Interviewer: The binder covers a mostly helical surface of the DUF721 domain-containing protein from Weeksellaceae, where phenylalanines and aliphatic side chains lie among charged residues and beside a loop.

The target sequence is MRKKKREFVASELVKTFAQNHQFEDKLFAFEIKDFLQSLPRSGLQGEIERISIREGSLLLKLRSPLLRHELRMRKSQYLGILQEKYGKEKIAELLIF

The starting minibinder, 89 residues long with two helices facing the target, is NEEIEALKRRIRELREDIALLLGAGAEYYQQFIEALRELIKVGASKETIRELVNNYLKILKKNIKLVAELAEQLAEAIEELAEAIEEAQ

This is the structural model for those sequences.
């Protein structure tokens, strides 16, 4: 393989590795989980079954149907809190399941 | 005792979260090693290999920091559980 082609292939491999944000998103999701569970009177401690984030969309799967309803009614409040803490560029929307 | 059961649940959740983060870290390491092997196979420059390593180390450090923070919360929860058990006796 010619030298210029080898360096192009190599640079593309590094880009692919660096552009795969899957692990970083997992780390960020757990950081967000910890933050949410620390909020006073949120009722979220022990109630987050799954949390994930991808391209600014934060997904929360909650164990309790009642808590799920309550959080949906206050969705913009929680989104605002998250955006104040982490920035709108990192968390653009909140999806509750 | 409600307090003891709540602390047990929190301890279990912290342990599960730490285990999940450590497992994800191991998967990320395998992805790094695979990429490194491919760079070596294609004869990548020292500069390109260093770039890959720096990208990996940056994220590895974040994982270590988060796991350490959760481990401290786990230790605190275990202490609280021990105190709650002593109070119930």
């Amino acid at each position: 393989m010619r030298k210029k082609k080898r360096e192009f292939v190599a640079s593309e491999l590094v880009k692919t590795f660096a552009q795969n944000h899957q692990f970083e998103d997992k780390l960020f999701a757990f950081e967000i989980k910890d933050f949410l569970q620390s909020l006073p009177r949120s009722g979220l401690q022990g109630e987050i079954e799954r949390i994930s984030i991808r391209e600014g969309s934060l997904l929360l799967k909650l164990r309790s149907p009642l808590l799920r309803h309550e959080l949906r009614m206050r969705k913009s409040q929680y989104l605002g809190i998250l955006q104040e803490k982490y920035g709108k560029e990192k968390i653009a929307e909140l999806l509750i399941f | 005792n409600e307090e003891i059961e709540a602390l047990k649940r929190r301890i279990r959740e912290l342990r599960e979260d730490i285990a999940l983060l450590l497992g994800a870290g191991a998967e990320y390491y395998q992805q790094f090693i695979e990429a490194l092997r491919e760079l070596i196979k294609v004869g990548a420059s020292k500069e390109t290999i260093r770039e890959l390593v720096n990208n990996y180390l940056k994220i590895l450090k974040k994982n270590i920091k988060l796991v350490a923070e959760l481990a401290e919360q786990l230790a605190e929860a275990i202490e609280e559980l021990a105190e709650a058990i002593e109070e119930a006796q």

What kind of evidence do we have?

Designer: Every structure, and every gain, loss or lack of change, is computed rather than measured. Each mutant of the binder is compared with the parent sequence, meaning the best design so far.

Interviewer: What does Asp17Gln do?

Designer: The modelled interaction gets weaker. Glutamine still rests against target Phe30 but loses aspartate's salt bridge to target Lys33, and binder Gln73 loses its hydrogen bond to target Asp34. Those missing polar links probably explain the cost.

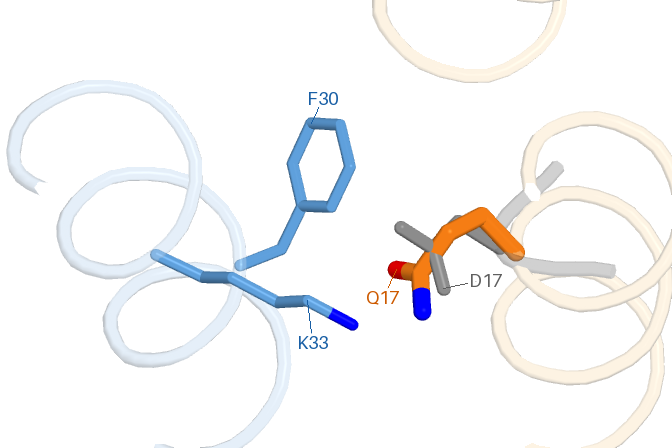
Asp17Gln beside target Phe30 and Lys33, with the old side chain gray, the new one orange and target residues blue. Throughout, dashed lines are the polar contacts of just the one model drawn; some don't hold up in repeat predictions, and the text doesn't count them.

Interviewer: And Glu13Ser, a turn earlier in the first helix?

Designer: Predicted binding is about the same. Glutamate forms a salt bridge with target Lys33, which serine hardly reaches, so that bridge seems dispensable here. The parent sequence keeps Glu13.

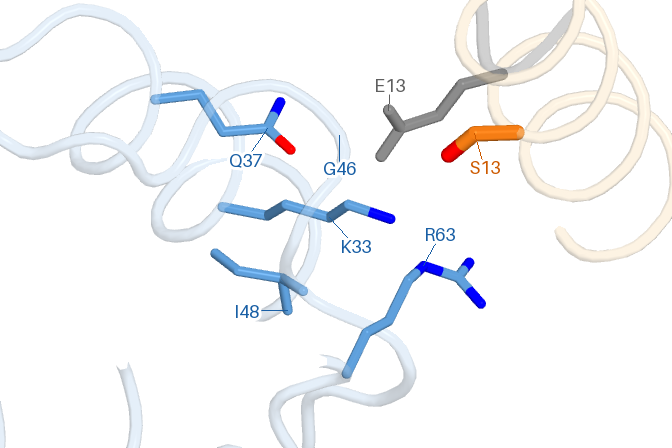
Glu13Ser with target Lys33, Gln37, Gly46, Ile48 and Arg63.

Interviewer: What about Leu21Lys/Gln73Glu?

Designer: This mutant is predicted to bind far worse, and cannot be placed reliably on the target. In the parent sequence, Leu21 lies against target Phe30 and Gln73 hydrogen-bonds to target Asp34. Burying a charge or bringing two acids together could each be responsible.

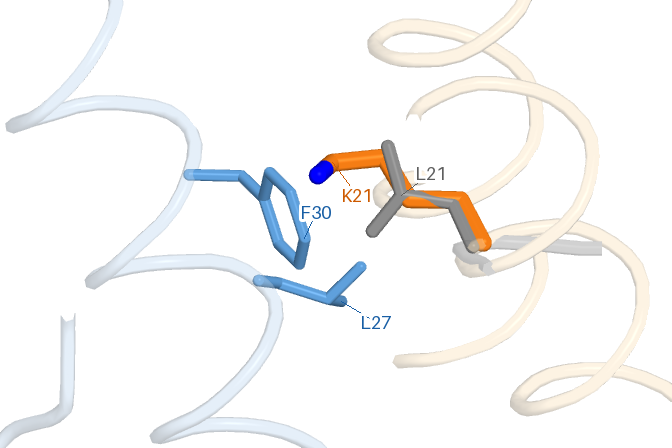
Leu21Lys, laid onto the parent's pose, near target Leu27 and Phe30.

Interviewer: How does Leu70Phe fare, on the second helix?

Designer: It is predicted to stabilize the complex, and joins the parent sequence. Leucine makes no lasting target contact, whereas phenylalanine meets target Phe30 and Asp34. The larger ring apparently spans a gap that leucine leaves open.

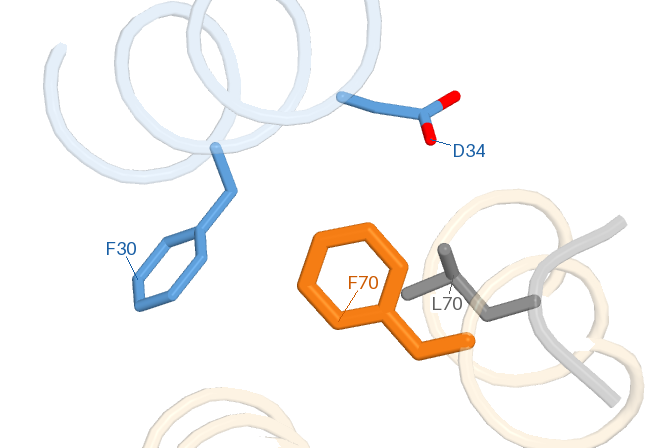
Leu70Phe beside target Phe30 and Asp34.

Interviewer: And Gly43Tyr, in the binder's loop?

Designer: It is computed to be neutral and is not kept. Glycine only grazes target Arg6 and Glu7, and tyrosine, for all its bulk, only grazes that arginine.

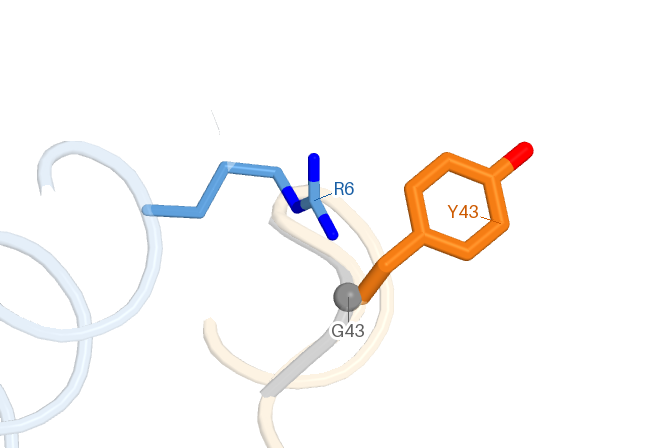
Gly43Tyr near target Arg6.

Interviewer: What happens with Val42Leu/Phe70Leu?

Designer: The modelled interaction holds level, so the parent sequence stands. Binder Val42 touches target Val9, and leucine adds target Arg6 and Ala10, while position 70 loses its contacts. Elsewhere, binder Leu52 reaches target Val14 and binder Lys62 pairs with target Glu24. Gains and losses may cancel.

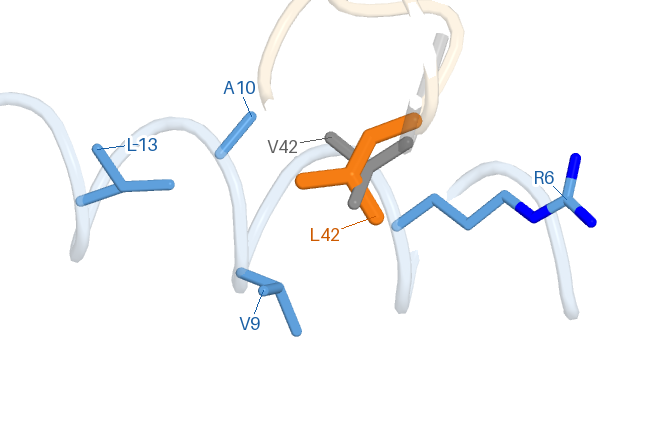
Val42Leu with target Arg6, Val9, Ala10 and Leu13.

Interviewer: What about Arg10Tyr?

Designer: It is computed to be strongly unfavorable. Arginine lies against Gln45 in the target's loop, and with tyrosine no dependable binding arrangement emerges. A rigid ring may fit poorly where a flexible, charged chain sits, though that contact hardly explains so large a loss.

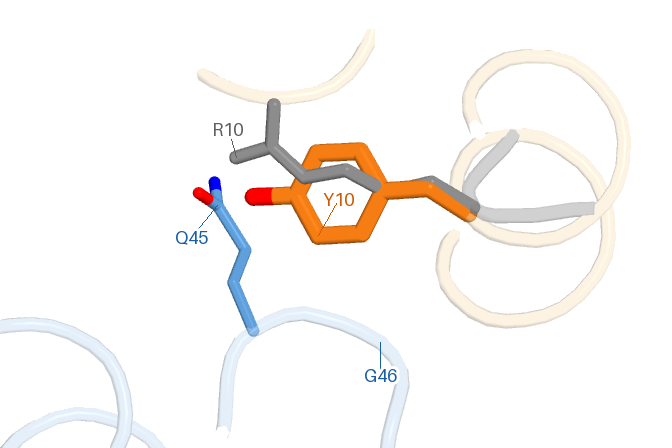
Arg10Tyr, laid onto the parent's pose, by target Gln45 and Gly46.

Interviewer: And Thr48Ala?

Designer: Predicted binding hardly moves, and threonine stays. It hydrogen-bonds to target Glu7 and contacts target Ala10, while alanine only skims the surface. Binder Ser45 also loses its backbone bond to that glutamate, but a new one from binder Gly43 to target Arg6 may compensate.

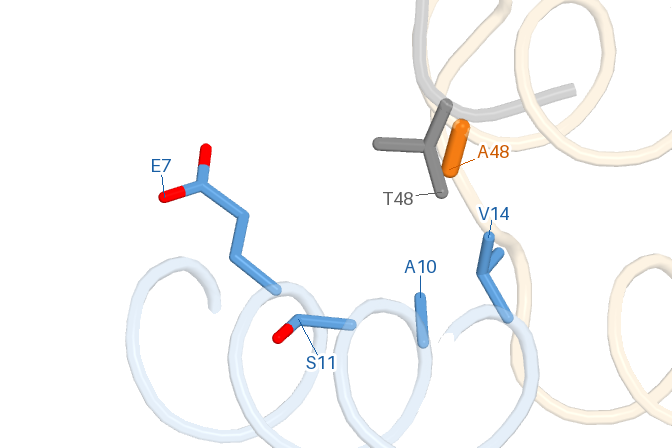
Thr48Ala with target Glu7, Ala10, Ser11 and Val14.

Interviewer: What does Tyr28Val do?

Designer: It gives a poorer predicted binder. Tyrosine spans target Phe17 and Phe23, whereas valine reaches only the latter. Neighboring contacts shift, with binder Glu27 and Gln31 gaining some and binder Ala24 and Ile59 losing others. The ring's breadth seems to matter.

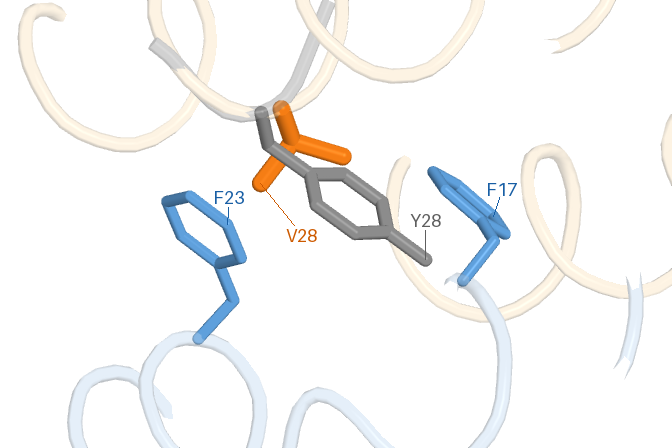
Tyr28Val beside target Phe17 and Phe23.

Interviewer: How about Ile59Asp/Lys62Phe?

Designer: The pair is predicted to destabilize the complex severely, leaving the binder's placement uncertain. Binder Ile59 sits against target Phe23 and Glu24, while binder Lys62 just brushes target Leu27. Aspartate between a ring and another acid is a plausible cause, but neither substitution appears alone.

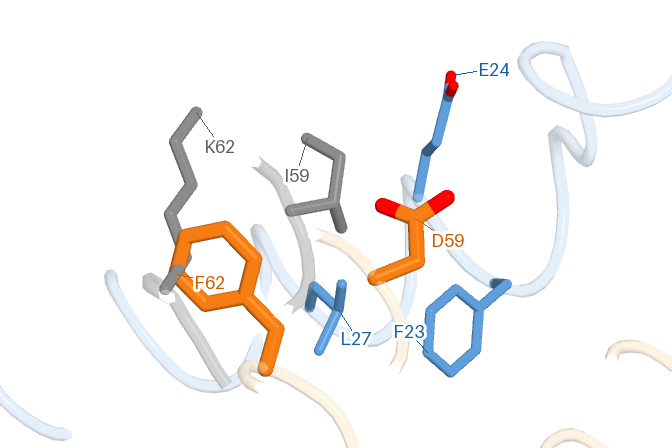
Ile59Asp/Lys62Phe with target Phe23, Glu24 and Leu27.

Interviewer: And Leu20Glu/Asn55Ile?

Designer: The modelled interaction gets stronger, and both substitutions are carried forward. Glutamate keeps leucine's contact with target Phe30 and adds a salt bridge to target Lys26. Isoleucine, like asparagine, lies on target Phe17, but offers a more hydrophobic surface. Binder Glu13 also gains a hydrogen bond to target Gln37, and binder Ala24 meets target Lys26. Either substitution, or both, could supply the benefit.

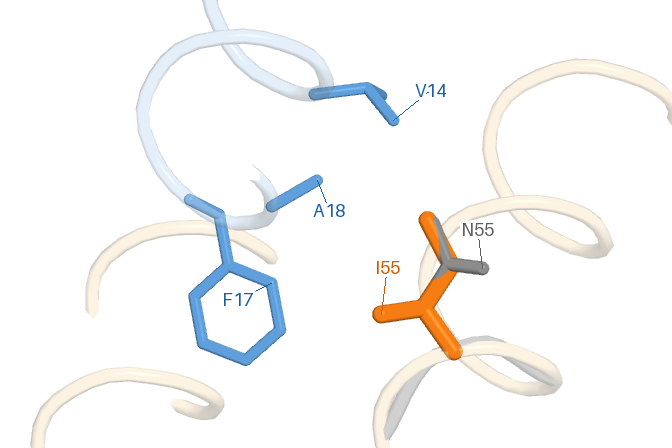
Asn55Ile with target Val14, Phe17 and Ala18.

Interviewer: What happens with Tyr28Met?

Designer: This mutant is predicted to bind worse. Like valine, methionine keeps target Phe23 and loses target Phe17, and a new hydrogen bond from binder Gln31 to target Asn20 does not rescue it. Hydrophobicity alone appears insufficient here.

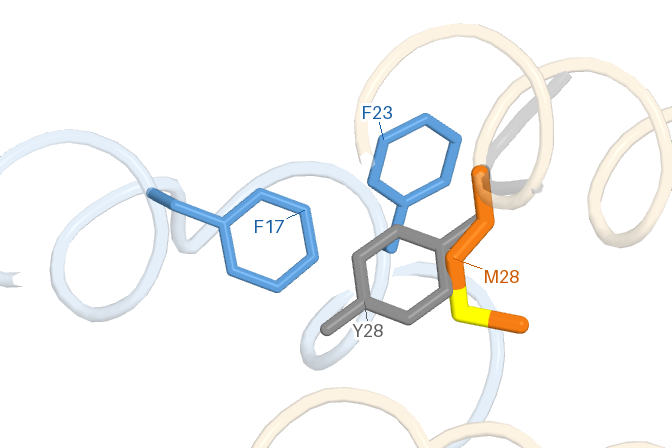
Tyr28Met beside target Phe17 and Phe23.

Interviewer: And Asp17Asn?

Designer: The computed effect is negligible, so aspartate remains. Asparagine still lies against target Phe30 and Lys33, replacing the salt bridge with a hydrogen bond. Since glutamine makes neither, a polar link to that lysine may matter more than charge.

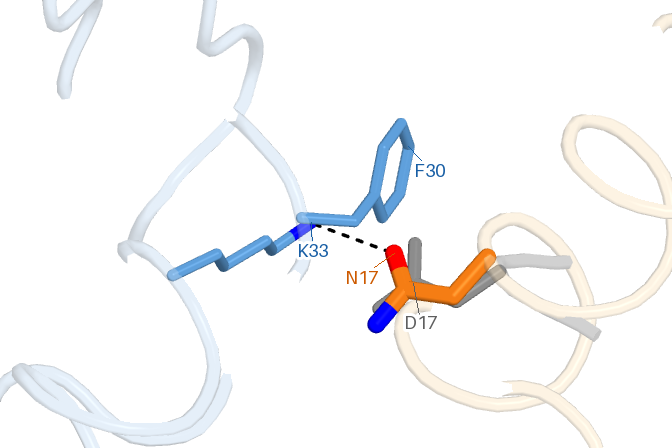
Asp17Asn beside target Phe30 and Lys33.

Interviewer: What does Ala24Ile do?

Designer: It leaves predicted binding much as it is, and is not adopted. The side chain stays on target Lys26 but trades target Phe23 for Phe30. Nearby packing rearranges and binder Glu20 loses its salt bridge, so the added bulk seems merely to redistribute contacts.

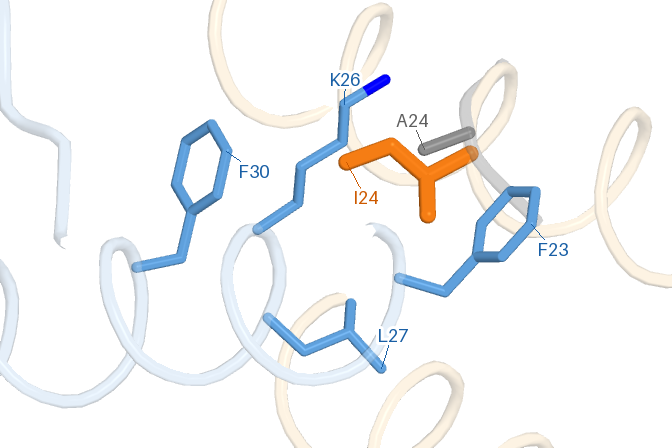
Ala24Ile with target Phe23, Lys26, Leu27 and Phe30.

Interviewer: How does Leu39Ala fare?

Designer: It is a comparable predicted binder, and leucine stays. Leucine nestles among target Ala10, Leu13 and Val14, contacts that alanine largely gives up. Gains elsewhere, including binder Val42 on target Val9 and a salt bridge from binder Arg9 to target Glu47, may offset this.

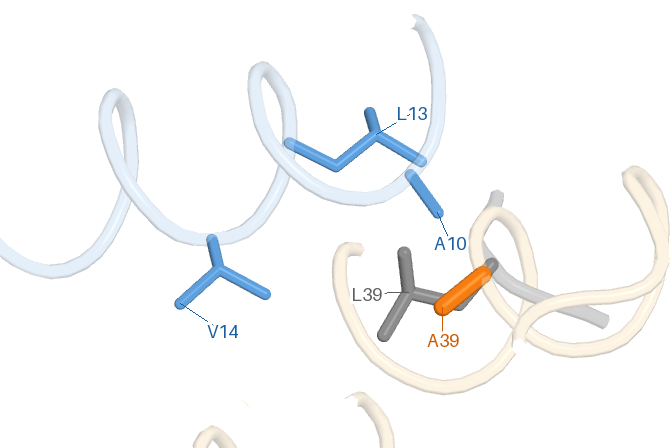
Leu39Ala with target Ala10, Leu13 and Val14.

Interviewer: And Leu52Asp/Leu66Gly?

Designer: The modelled interaction gets much weaker, with no trustworthy bound structure. Binder Leu52 normally covers target Phe17, and binder Leu66 covers target Leu27 and Phe30. Aspartate brings charge to a nonpolar patch, while glycine removes a side chain and can loosen a helix. Their shares cannot be separated.

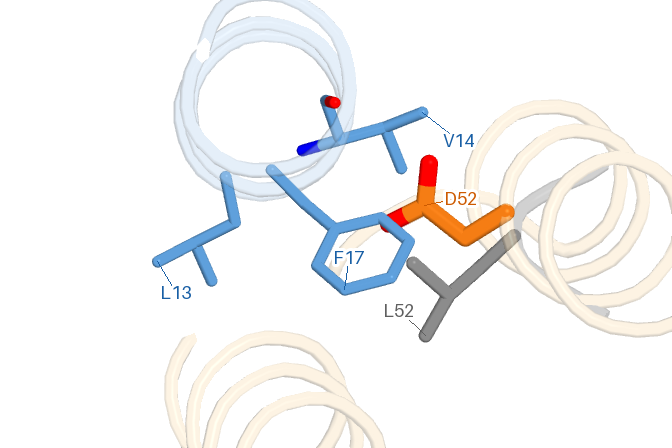
Leu52Asp, laid onto the parent's pose, near target Leu13, Val14 and Phe17.

Interviewer: What about Leu39Lys?

Designer: It makes a far poorer predicted binder. Lysine keeps target Ala10 and Val14, even hydrogen-bonding to the alanine's backbone, but loses target Leu13. Hydrogen bonds from binder Ser45 and Thr48 to target Glu7 vanish, as does binder Glu13's to target Gln37. With alanine tolerated here, the likely problem is charge in a hydrophobic patch.

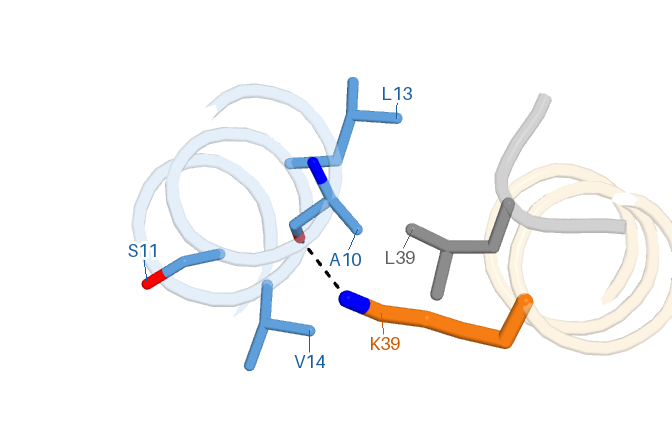
Leu39Lys with target Ala10, Ser11, Leu13 and Val14.

Interviewer: And Asp17Pro?

Designer: It is predicted to destabilize the complex. Proline retains target Phe30, but both it and binder Glu13 lose target Lys33, which pairs with binder Glu16 instead. This again suggests that position 17 needs its polar link, and proline may also distort the helix.

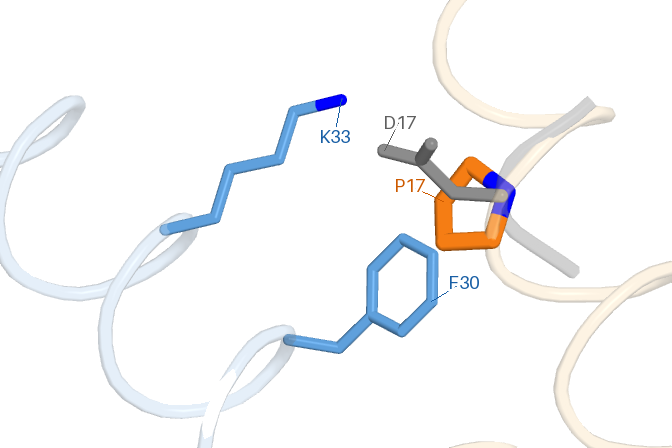
Asp17Pro beside target Phe30 and Lys33.

Interviewer: What does Glu69Lys do?

Designer: It is computed to be favorable, and is kept. Glutamate holds a negative charge close to target Asp34, whereas lysine lies against that residue and forms a salt bridge, probably turning repulsion into attraction. Binder Arg9 and Glu13 also gain polar links to target Glu47.

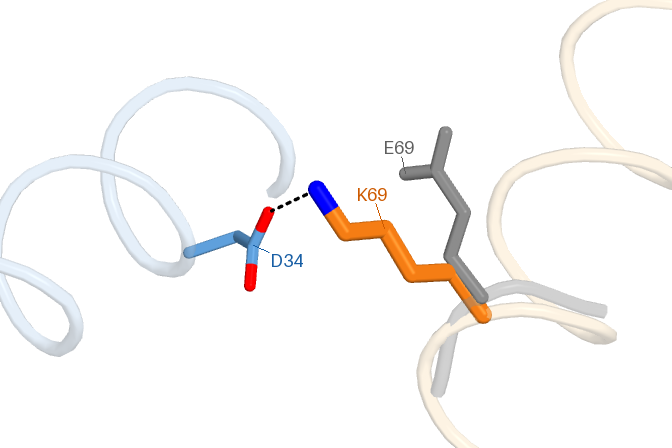
Glu69Lys beside target Asp34.

Interviewer: Which design comes out best overall?

Designer: The one carrying Leu20Glu/Asn55Ile/Glu69Lys/Leu70Phe, which is predicted to bind far better than the start and has a confidently modelled interface.

Its sequence is NEEIEALKRRIRELREDIAELLGAGAEYYQQFIEALRELIKVGASKETIRELVNIYLKILKKNIKLVAKFAEQLAEAIEELAEAIEEAQ

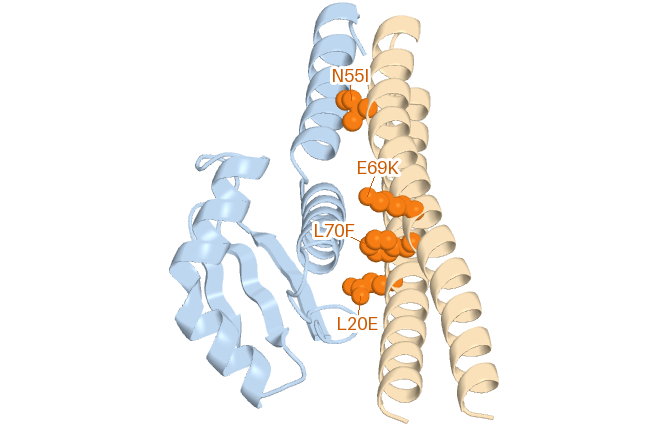
The whole final complex, with the target pale blue, the binder pale orange and side chains that differ from the start as orange spheres.

Interviewer: So what does this target want from a binder?

Designer: The predictions favor hydrophobic cover for the target's phenylalanines. Binder Tyr28 spans target Phe17 and Phe23, supported by binder Leu52, Ile55 and Ile59, while binder Leu21, Leu66 and Phe70 surround target Phe30. At binder positions 28 and 70, aromatic rings do better than the nonaromatic alternatives tried.

Around that core, they favor complementary polar groups: aspartate or asparagine at binder position 17 for target Lys33, lysine at 69 for target Asp34, and possibly glutamate at 20 for target Lys26, though its benefit is seen only together with binder Ile55. Binder Arg10 is best retained beside the target's loop.

Binder positions 13, 24, 43 and 48 tolerate the substitutions tried without any predicted gain. The things to avoid are lysine at 39, tyrosine at 10, glutamine or proline at 17 and, on the less certain evidence of paired substitutions, charge at 21, 52 or 59 and glycine at 66.